The starting design was a 64-residue minibinder for which no reliable position on the target could be predicted. That target was a NUMOD1 domain-containing DNA-binding protein from Bacillaceae, possibly represented here by a single domain.

Target sequence: MKYYVYAHKIKNTDIIFYIGSNWFGGNPNRAYETRNRPEKWHEVVGEHNGAFDVEIIGRYHNDRRAYESEMILMAYYQDKHNWCWCNGERKDEKLKAKIRGASISRQIMAIKGKKKIVFESVRYASQQLNIKRSTIQRYLKTGKIHSSGHSFKYMDTKR

Starting binder sequence: MKIEDIDVEKILSNPKVIISPRTLATLQQIKIAKEEGGNVEIDDDVLEDIKAKMKAAGLEPKEE

Modelled complex:
């Protein structure tokens, strides 16, 4: 999985002062970089002689799930512990509330003959198959076979 | 224990427990899998932590 969420902790403690992800661009080294960090982040790290602990928290197939997880984890620790103070003020309370209540993206299956490919979202399937999102959505509703040879269905997550 | 037996919202809403980062990330993946399908890999130590957090929230997993 290309994308991940990480915590920066005060060295040799459990205290999380920052939650981040490599959602933008998928840089595998992002968690260990000190560039492009908030001023408050540099103040905390400077108070500890440049030291901080890194924990890779979770891994994801797509950037949006990494971003969503970053927001949820940050909000949880800010609310419960007053941790993650270097993340600053949360700007997307509607997204946070939505993630607490339900998943934002729904997995789909693309079927071509005997081949079955699961995609994390309609958006990801659109990118990989080079088929417009609106077209995939229409064929999800109808169940018909697209000119590419694919048919589409949502993954069943409940029984 | 199956992922269907894990009440993610009840665990996360419990004000008396603090969820570790890895457990919290796994609980989010379980919630996504319950709604949309897919696989969730759960490390043994995270699974034990989930069981403990279920007990703290007054939940009992179903027997198989």
């Amino acid at each position: 999985m290309k994308y991940y969420v990480y915590a920066h902790k005060i060295k040799n403690t459990d205290i999380i002062f920052y939650i981040g992800s490599n959602w933008f661009g998928g840089n595998p080294n992002r968690a260990y970089e000190t560039r492009n960090r908030p001023e408050k982040w540099h103040e905390v790290v400077g108070e500890h002689n440049g030291a901080f602990d890194v924990e890779i928290i979770g891994r994801y197939h797509n950037d949006r799930r990494a971003y969503e997880s970053e927001m949820i984890l940050m909000a949880y620790y800010q609310d419960k512990h007053n941790w993650c103070w270097c993340n600053g003020e949360r700007k997307d309370e509607k997204l946070k509330a939505k993630i607490r209540g339900a998943s934002i993206s729904r997995q789909i299956m693309a079927i071509k003959g005997k081949k079955k490919i699961v995609f994390e979202s309609v958006r990801y399937a659109s990118q990989q198959l080079n088929i417009k999102r609106s077209t995939i959505q229409r064929y999800l509703k109808t169940g018909k076979i697209h000119s590419s040879g694919h048919s589409f269905k949502y993954m069943d997550t409940k029984r | 224990m199956k992922i269907e037996d894990i009440d993610v919202e009840k665990i996360l809403s419990n004000p008396k427990v603090i969820i570790s980062p890895r457990t919290l990330a796994t609980l989010q993946q379980i919630k996504i899998a319950k709604e949309e399908g897919g696989n969730v890999e759960i490390d043994d130590d995270v699974l034990e932590d989930i069981k403990a957090k279920m007990k703290a929230a007054g939940l009992e997993p179903k027997e198989e």

All structures and changes in binding were computed rather than measured. Each step mutated the best binder so far, termed the incumbent, and was judged against it. Residues belong to the binder unless identified as the target's.

## Step 1: Ile18Lys, Gln28Ala, Gln29Ala and Lys31Leu

Ile18Lys altered a loop, and Gln28Ala, Gln29Ala and Lys31Leu altered helix 2, all at positions without assignable contacts. Predicted binding held about level, and the starting design remained the incumbent. Ala28 lay against target Ile72 and Leu31 against target Ala102, while Ala29 grazed target Tyr60 and Arg65 and Lys18 found no lasting partner. These modest nonpolar contacts apparently offered no net advantage.

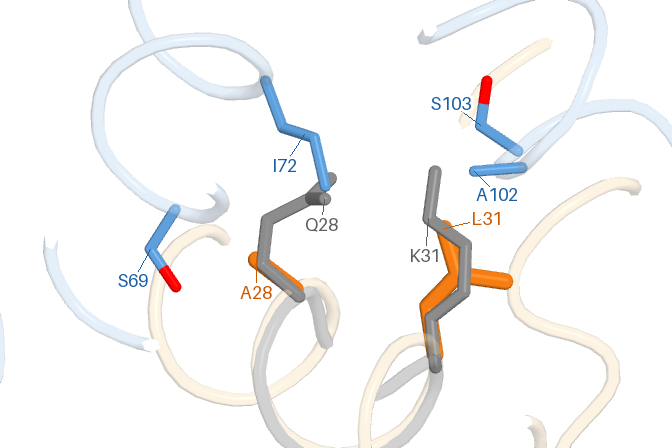
Gln28Ala and Lys31Leu near target Ile72 and Ala102, with the old binder overlaid on the new pose (old side chains gray, new ones orange, target residues blue). The close-ups each come from a single predicted structure, whose polar contacts are dashed; the text goes by what most predictions agree on, which may be fewer bonds.

## Step 2: Gln29Glu

Gln29Glu placed a negative charge on helix 2, replacing a glutamine with no defined partner. Against the incumbent, modelled binding was better, and the mutation was kept. Glu29 formed a salt bridge with Arg65 on a target helix. Since glutamate and glutamine are similar in size, the charge probably helped to locate the binder.

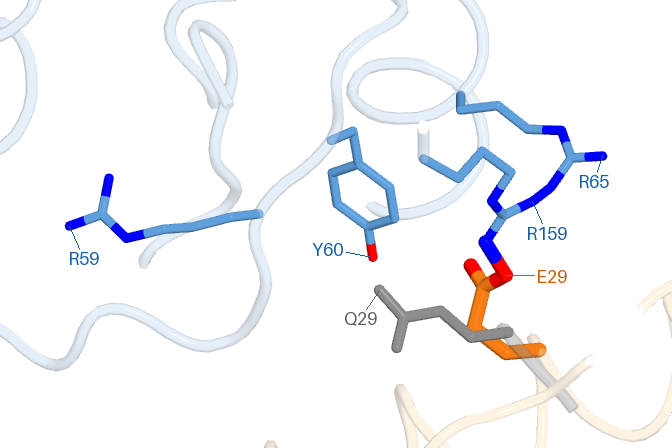
Gln29Glu beside target Tyr60 and Arg65.

## Step 3: Pro21Lys and Glu36Gln

Pro21Lys and Glu36Gln both fell in helix 2, where Pro21 nestled against target Ile16, Ile57 and Tyr77 and Glu36 brushed target Arg65. In their presence, predicted binding appeared greatly diminished, and both were discarded. The binder could no longer be placed reliably. A charge among hydrophobic target residues was a plausible cause, although this step did not separate the mutations.

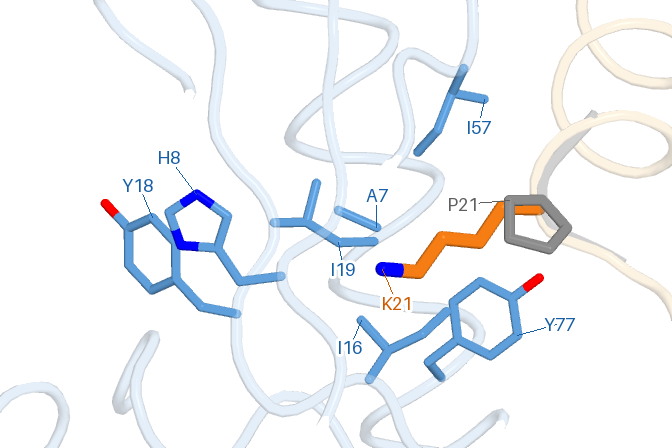
Pro21Lys superimposed on the earlier pose, near target Ile16, Ile57 and Tyr77.

## Step 4: Leu12Ile

Leu12Ile changed a helix 1 residue that made a backbone hydrogen bond to target Lys80. It left the binder's computed hold tighter and was carried forward. In a shifted pose, Ile12 rested on target Tyr76, to which Ile19 gained a backbone hydrogen bond. Branching closer to the backbone may have suited the aromatic surface better.

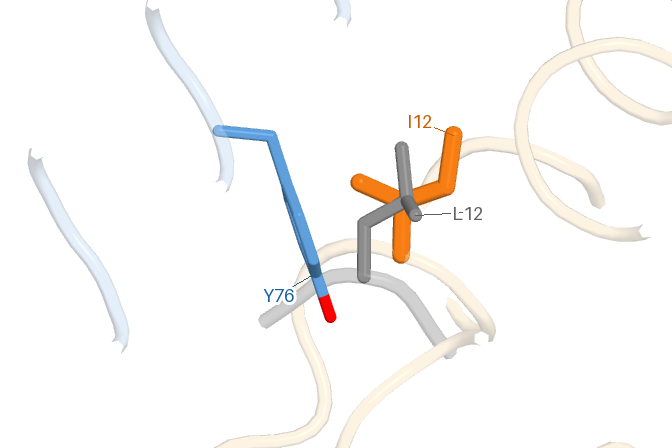
Leu12Ile beside target Tyr76.

## Step 5: Pro21Met

Pro21Met replaced the proline lying against target Ile16, Ile57 and Tyr77. With this mutation, engagement was expected to be severely impaired, so the incumbent stood. No dependable pose emerged. Hydrophobic character alone thus seemed insufficient, and the compact ring or constrained backbone of proline probably mattered.

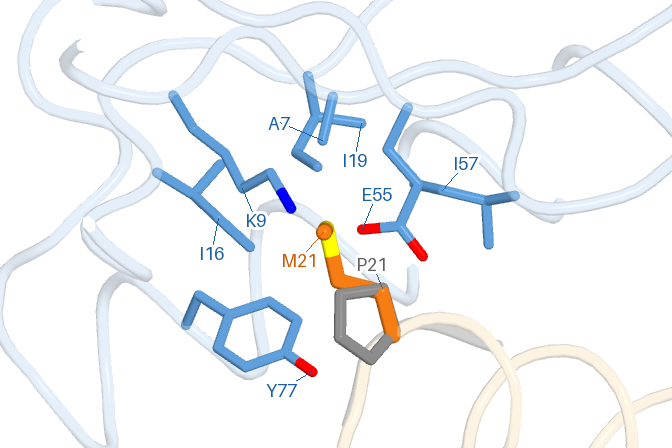
Pro21Met superimposed on the earlier pose, among target Ile16, Ile57 and Tyr77.

## Step 6: Leu24Arg and Glu36Lys

Leu24Arg and Glu36Lys added positive charge to helix 2. Leu24 had contacted target Leu73, Tyr76 and Tyr77, whereas Glu36 now had no persistent partner. Predicted binding worsened sharply, and the pair was rejected. The variant lacked a credible pose, perhaps because arginine suited the leucine's nonpolar site poorly, though the charge reversal at 36 could also have contributed.

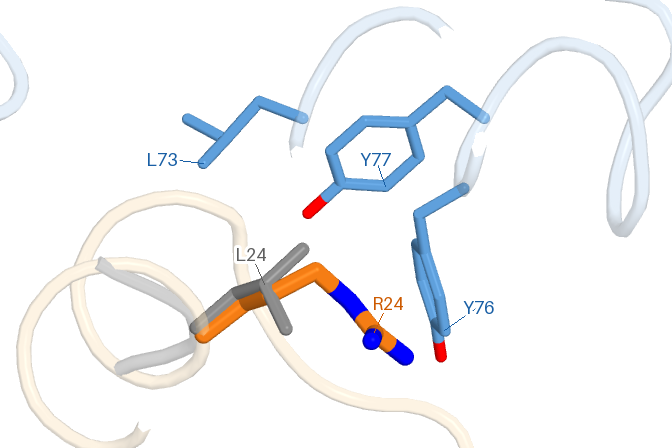
Leu24Arg superimposed on the earlier pose, near target Leu73, Tyr76 and Tyr77.

## Step 7: Arg22Lys and Gln28Ile

Arg22Lys and Gln28Ile changed helix 2 residues that met target Ile57 and Ile72, respectively. Relative to the incumbent, computed binding was better, and both were retained. Lys22 only skimmed target Glu55 and Ile57, while Ile28 stayed against target Ile72. Pairing two hydrophobic side chains was a reasonable explanation, but neither mutation was tested alone.

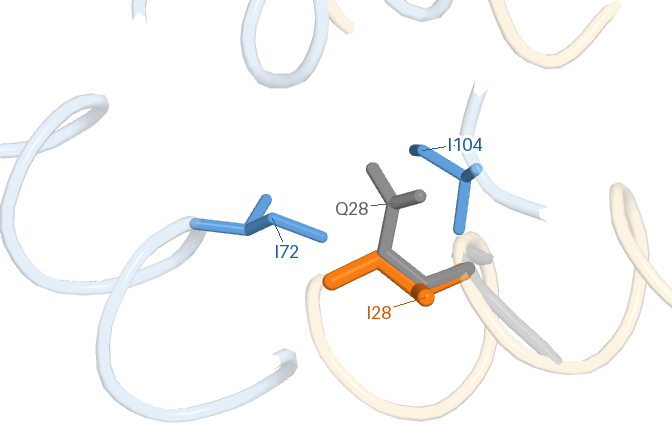
Gln28Ile near target Ile72 and Ile104, with the old binder overlaid on the new pose.

## Step 8: Ile32His

Ile32His replaced a helix 2 residue touching target Arg65 and Ile104. With histidine present, modelled binding appeared enhanced, and this variant became the incumbent. His32 kept only the contact with target Arg65. A polar ring may have been a more suitable neighbour for arginine than an aliphatic chain.

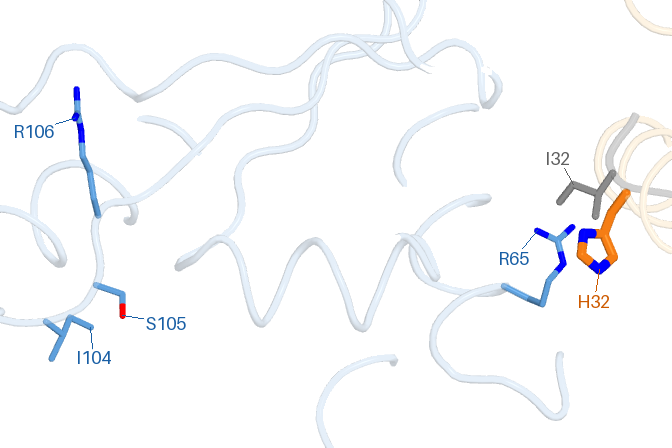
Ile32His near target Arg65 and Ile104.

## Step 9: Asn14Arg, Ser20Val, Ile28Val and Glu29Asn

Asn14Arg and Ser20Val altered loop residues with backbone hydrogen bonds to target Lys80 and Tyr77, respectively. In helix 2, Ile28Val shortened the partner of target Ile72, and Glu29Asn neutralised that of target Tyr60 and Arg65. Together they left the predicted hold looser, and none was kept.

Arg14 and Val28 preserved their predecessors' contacts, but Val20 lost the backbone bond. Asn29 hydrogen-bonded to target Tyr60 and gave up the salt bridge. These losses may have outweighed new hydrogen bonds from the Val17 backbone to target Tyr76 and from His32 to target Arg65.

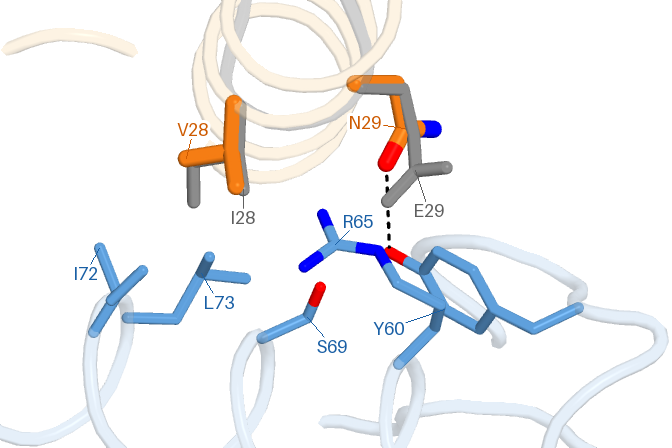
Ile28Val and Glu29Asn near target Tyr60, Arg65 and Ile72, with the old binder overlaid on the new pose.

## Step 10: Ser20Lys, Glu35Ala, Asn39Gly and Pro61Val

The loop mutations Ser20Lys, Asn39Gly and Pro61Val accompanied Glu35Ala in helix 2. Only Ser20 had a consistent contact, its backbone bond to target Tyr77. With all four, engagement was expected to be enhanced, and they were adopted. Lys20 merely brushed that tyrosine and the others remained unengaged, so their own contacts did not explain the gain. Elsewhere, Lys22 settled against target Glu55 and Ala25 against target Ile57, suggesting an indirect effect.

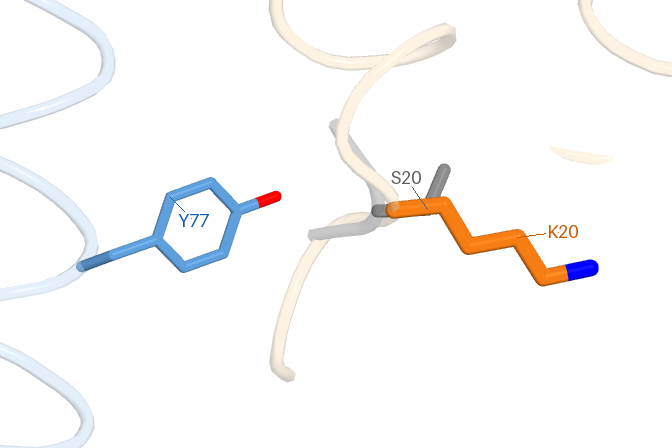
Ser20Lys beside target Tyr77.

## Step 11: Val17Ile, Ile19Tyr, Pro21Phe and His32Gln

In the loop, Val17Ile changed a residue grazing target Tyr76 and Lys80, and Ile19Tyr one with backbone bonds to target Tyr76 and Tyr77. In helix 2, Pro21Phe replaced the partner of target Ile57 and Tyr77, and His32Gln that of target Arg65. Computed binding worsened greatly, and the set was dropped. No reliable arrangement was found. Crowding by the aromatic rings was possible, but no single mutation could be blamed.

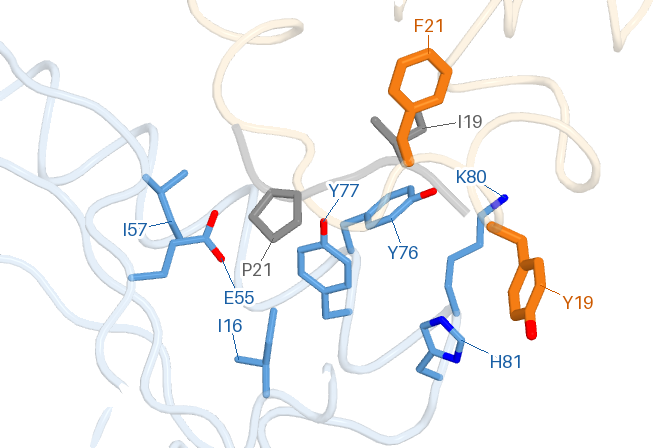
Ile19Tyr and Pro21Phe superimposed on the earlier pose, near target Ile57, Tyr76 and Tyr77.

## Step 12: His32Arg

His32Arg lengthened the helix 2 side chain resting on target Arg65. Compared with the incumbent, predicted binding was roughly equivalent, and histidine stayed. Arg32 formed a salt bridge with target Glu68 and a hydrogen bond to target Ser69, while Glu36 gained a salt bridge to target Arg65. However, Arg32 also lay against that positive arginine, and repulsion may have cancelled the gains.

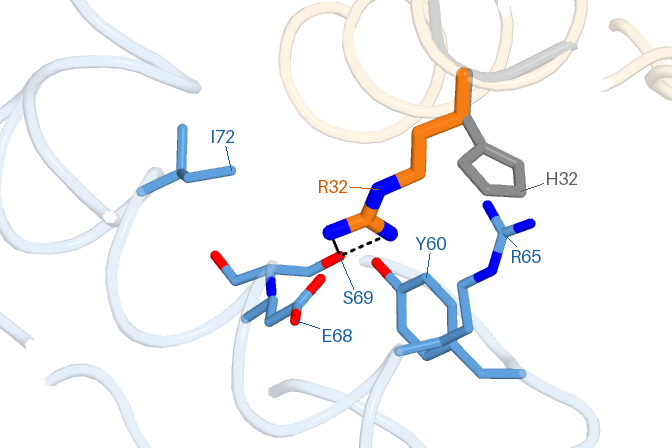
His32Arg near target Arg65, Glu68 and Ser69, with the old binder overlaid on the new pose.

## Step 13: Ile18Pro, Lys22Glu, Thr26Ile and His32Leu

Ile18Pro altered a loop residue touching target Lys80 and His81. It came with Lys22Glu, Thr26Ile and His32Leu in helix 2, where Lys22 met target Glu55 and Ile57, Thr26 had no regular partner, and His32 met target Arg65. In their presence, modelled binding appeared much diminished, and all were discarded.

The pose moved, bringing Pro18 against target His81 and Trp83 and Ile28 against target Leu73. Leu32 kept its neighbour and Ile26 stayed free, but Glu22 scarcely reached the target, and Ala25 and Glu29 lost their packing with target Ile57 and Tyr60, respectively. Repulsion between Glu22 and target Glu55, or a stiffened loop, might have been responsible.

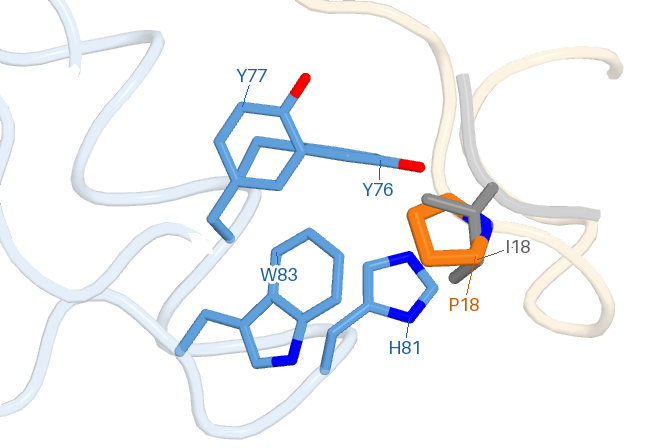
Ile18Pro near target His81 and Trp83, with the old binder overlaid on the new pose.

## Step 14: Pro21Trp

Pro21Trp introduced a large aromatic group where proline met target Ile57 and Tyr77. Engagement was predicted to be heavily impaired, and proline was retained. The variant had no well-defined pose, consistent with a site too confined for tryptophan or a backbone that depended on proline.

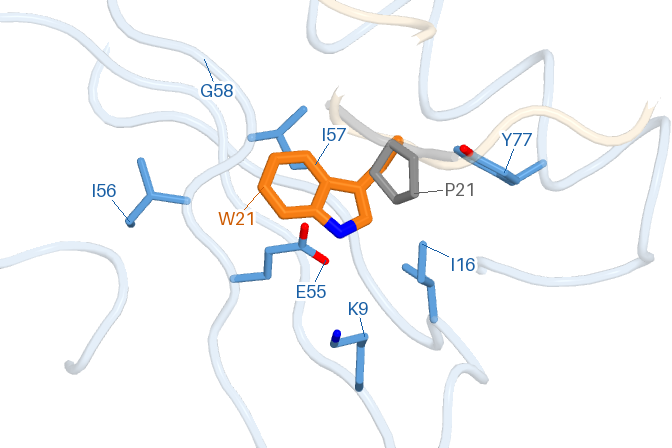
Pro21Trp superimposed on the earlier pose, near target Ile16, Ile57 and Tyr77.

## Step 15: Val17Ile, Lys20Arg, Leu24Tyr and Glu29Arg

Val17Ile and Lys20Arg changed loop residues in marginal contact with the target. In helix 2, Leu24Tyr replaced the partner of target Leu73, Tyr76 and Tyr77, and Glu29Arg that of target Tyr60, Arg65 and Ser69. They left the computed hold far looser, and the incumbent stood.

In a shifted pose, the two loop residues remained marginal and Tyr24 met target Ile72, Leu73 and Tyr76. Arg29 retained only target Tyr60, while Ile12 and Ile18 lost their packing with target Tyr76 and Lys80, respectively. Loss of the salt bridge was a likely contributor, possibly alongside the added bulk at 24.

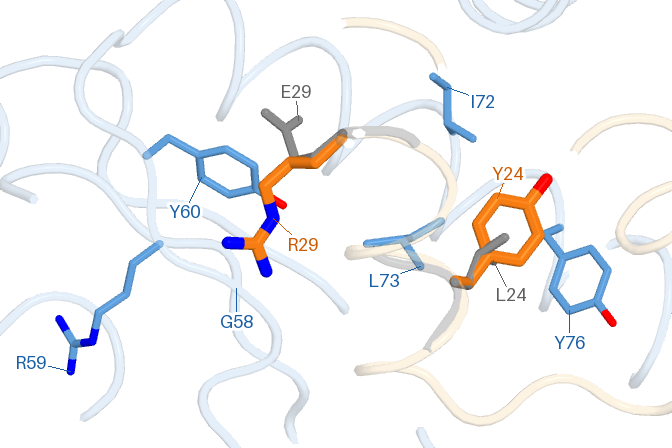
Leu24Tyr and Glu29Arg near target Tyr60, Ile72, Leu73 and Tyr76, with the old binder overlaid on the new pose.

## Step 16: Ile19Val and Val40Leu

Ile19Val and Val40Leu were both loop mutations. Ile19 lay on target Tyr76 and made backbone bonds to it and target Tyr77, whereas Val40 had no stable contact. Against the incumbent, predicted binding was better, and both were kept.

Val19 preserved those interactions and Leu40 remained unengaged. As the pose adjusted, Ile18 reached target Tyr76, Ile28 reached target Ser69, and Lys20 gained a backbone bond to target Tyr77. Leu24 parted from target Tyr77 and Ala25 from target Ile57. The smaller valine may have let the loop sit closer, although its effect was not isolated.

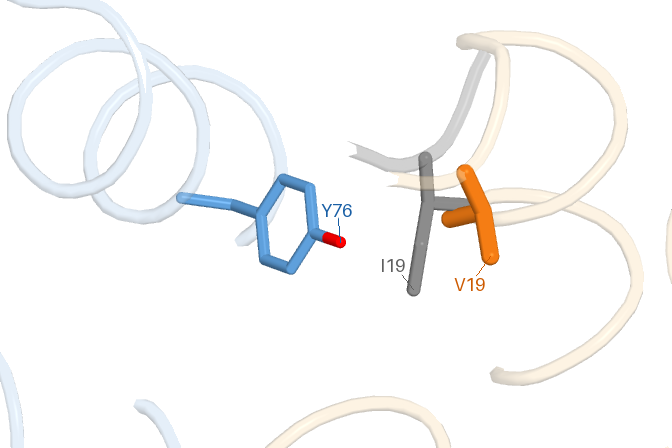
Ile19Val beside target Tyr76, with the old binder overlaid on the new pose.

## Step 17: Pro21Lys

Pro21Lys, this time alone, replaced the proline against target Ile16, Ile57 and Tyr77. In its presence, computed binding appeared greatly diminished, and it was rejected. Again the binder could not be positioned with confidence. Since methionine and tryptophan had behaved alike, loss of proline was a likelier explanation than charge alone.

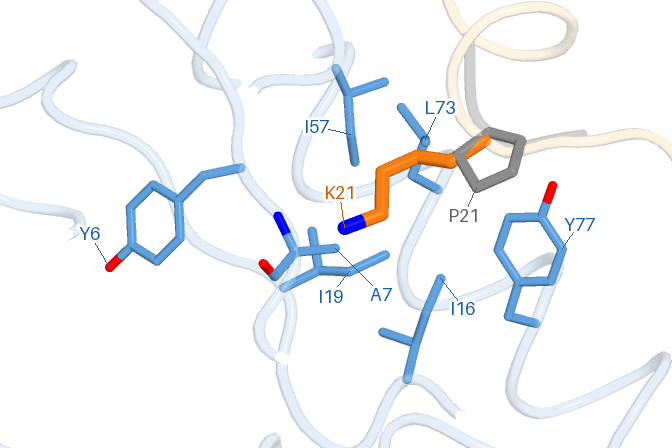
Pro21Lys superimposed on the earlier pose, among target Ile16, Ile57 and Tyr77.

## The resulting design and the target's preferences

The best design overall was the incumbent from step 16, which had a confidently modelled interface and was predicted to bind far better than the start. It carried Leu12Ile, Ile19Val, Ser20Lys, Arg22Lys, Gln28Ile, Gln29Glu, Ile32His, Glu35Ala, Asn39Gly, Val40Leu and Pro61Val.

Final binder sequence: MKIEDIDVEKIISNPKVIVKPKTLATLIEIKHAKAEGGGLEIDDDVLEDIKAKMKAAGLEVKEE

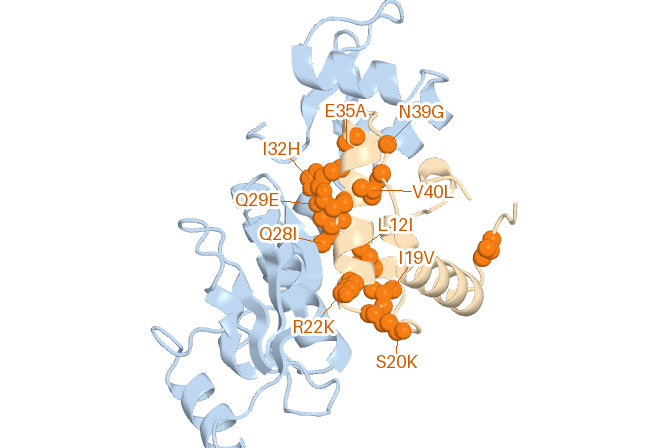
The final complex, with the target pale blue, the binder pale orange and side chains that differ from the start shown as orange spheres.

The predictions favored a binder whose second helix and preceding loop carried most of the interface. At its nonpolar centre, they favored proline at 21 against target Ile16, Ile57 and Tyr77, leucine at 24 against target Leu73 and Tyr76, and isoleucine at 28 against target Ile72. Branched aliphatic residues at 12, 18 and 19 covered target Tyr76, while positions 14, 19 and 20 made backbone hydrogen bonds along the target's Tyr76, Tyr77 and Lys80. Around target Arg65, the preferred design offered glutamate at 29, a second salt bridge from Glu36, and histidine at 32, which also hydrogen-bonded to target Glu68.

The change most clearly disfavored was replacement of Pro21. On weaker evidence from combined mutations, the predictions also argued against arginine or tyrosine at 24, an acidic residue at 22 beside target Glu55, and removal or reversal of the negative charge at 29.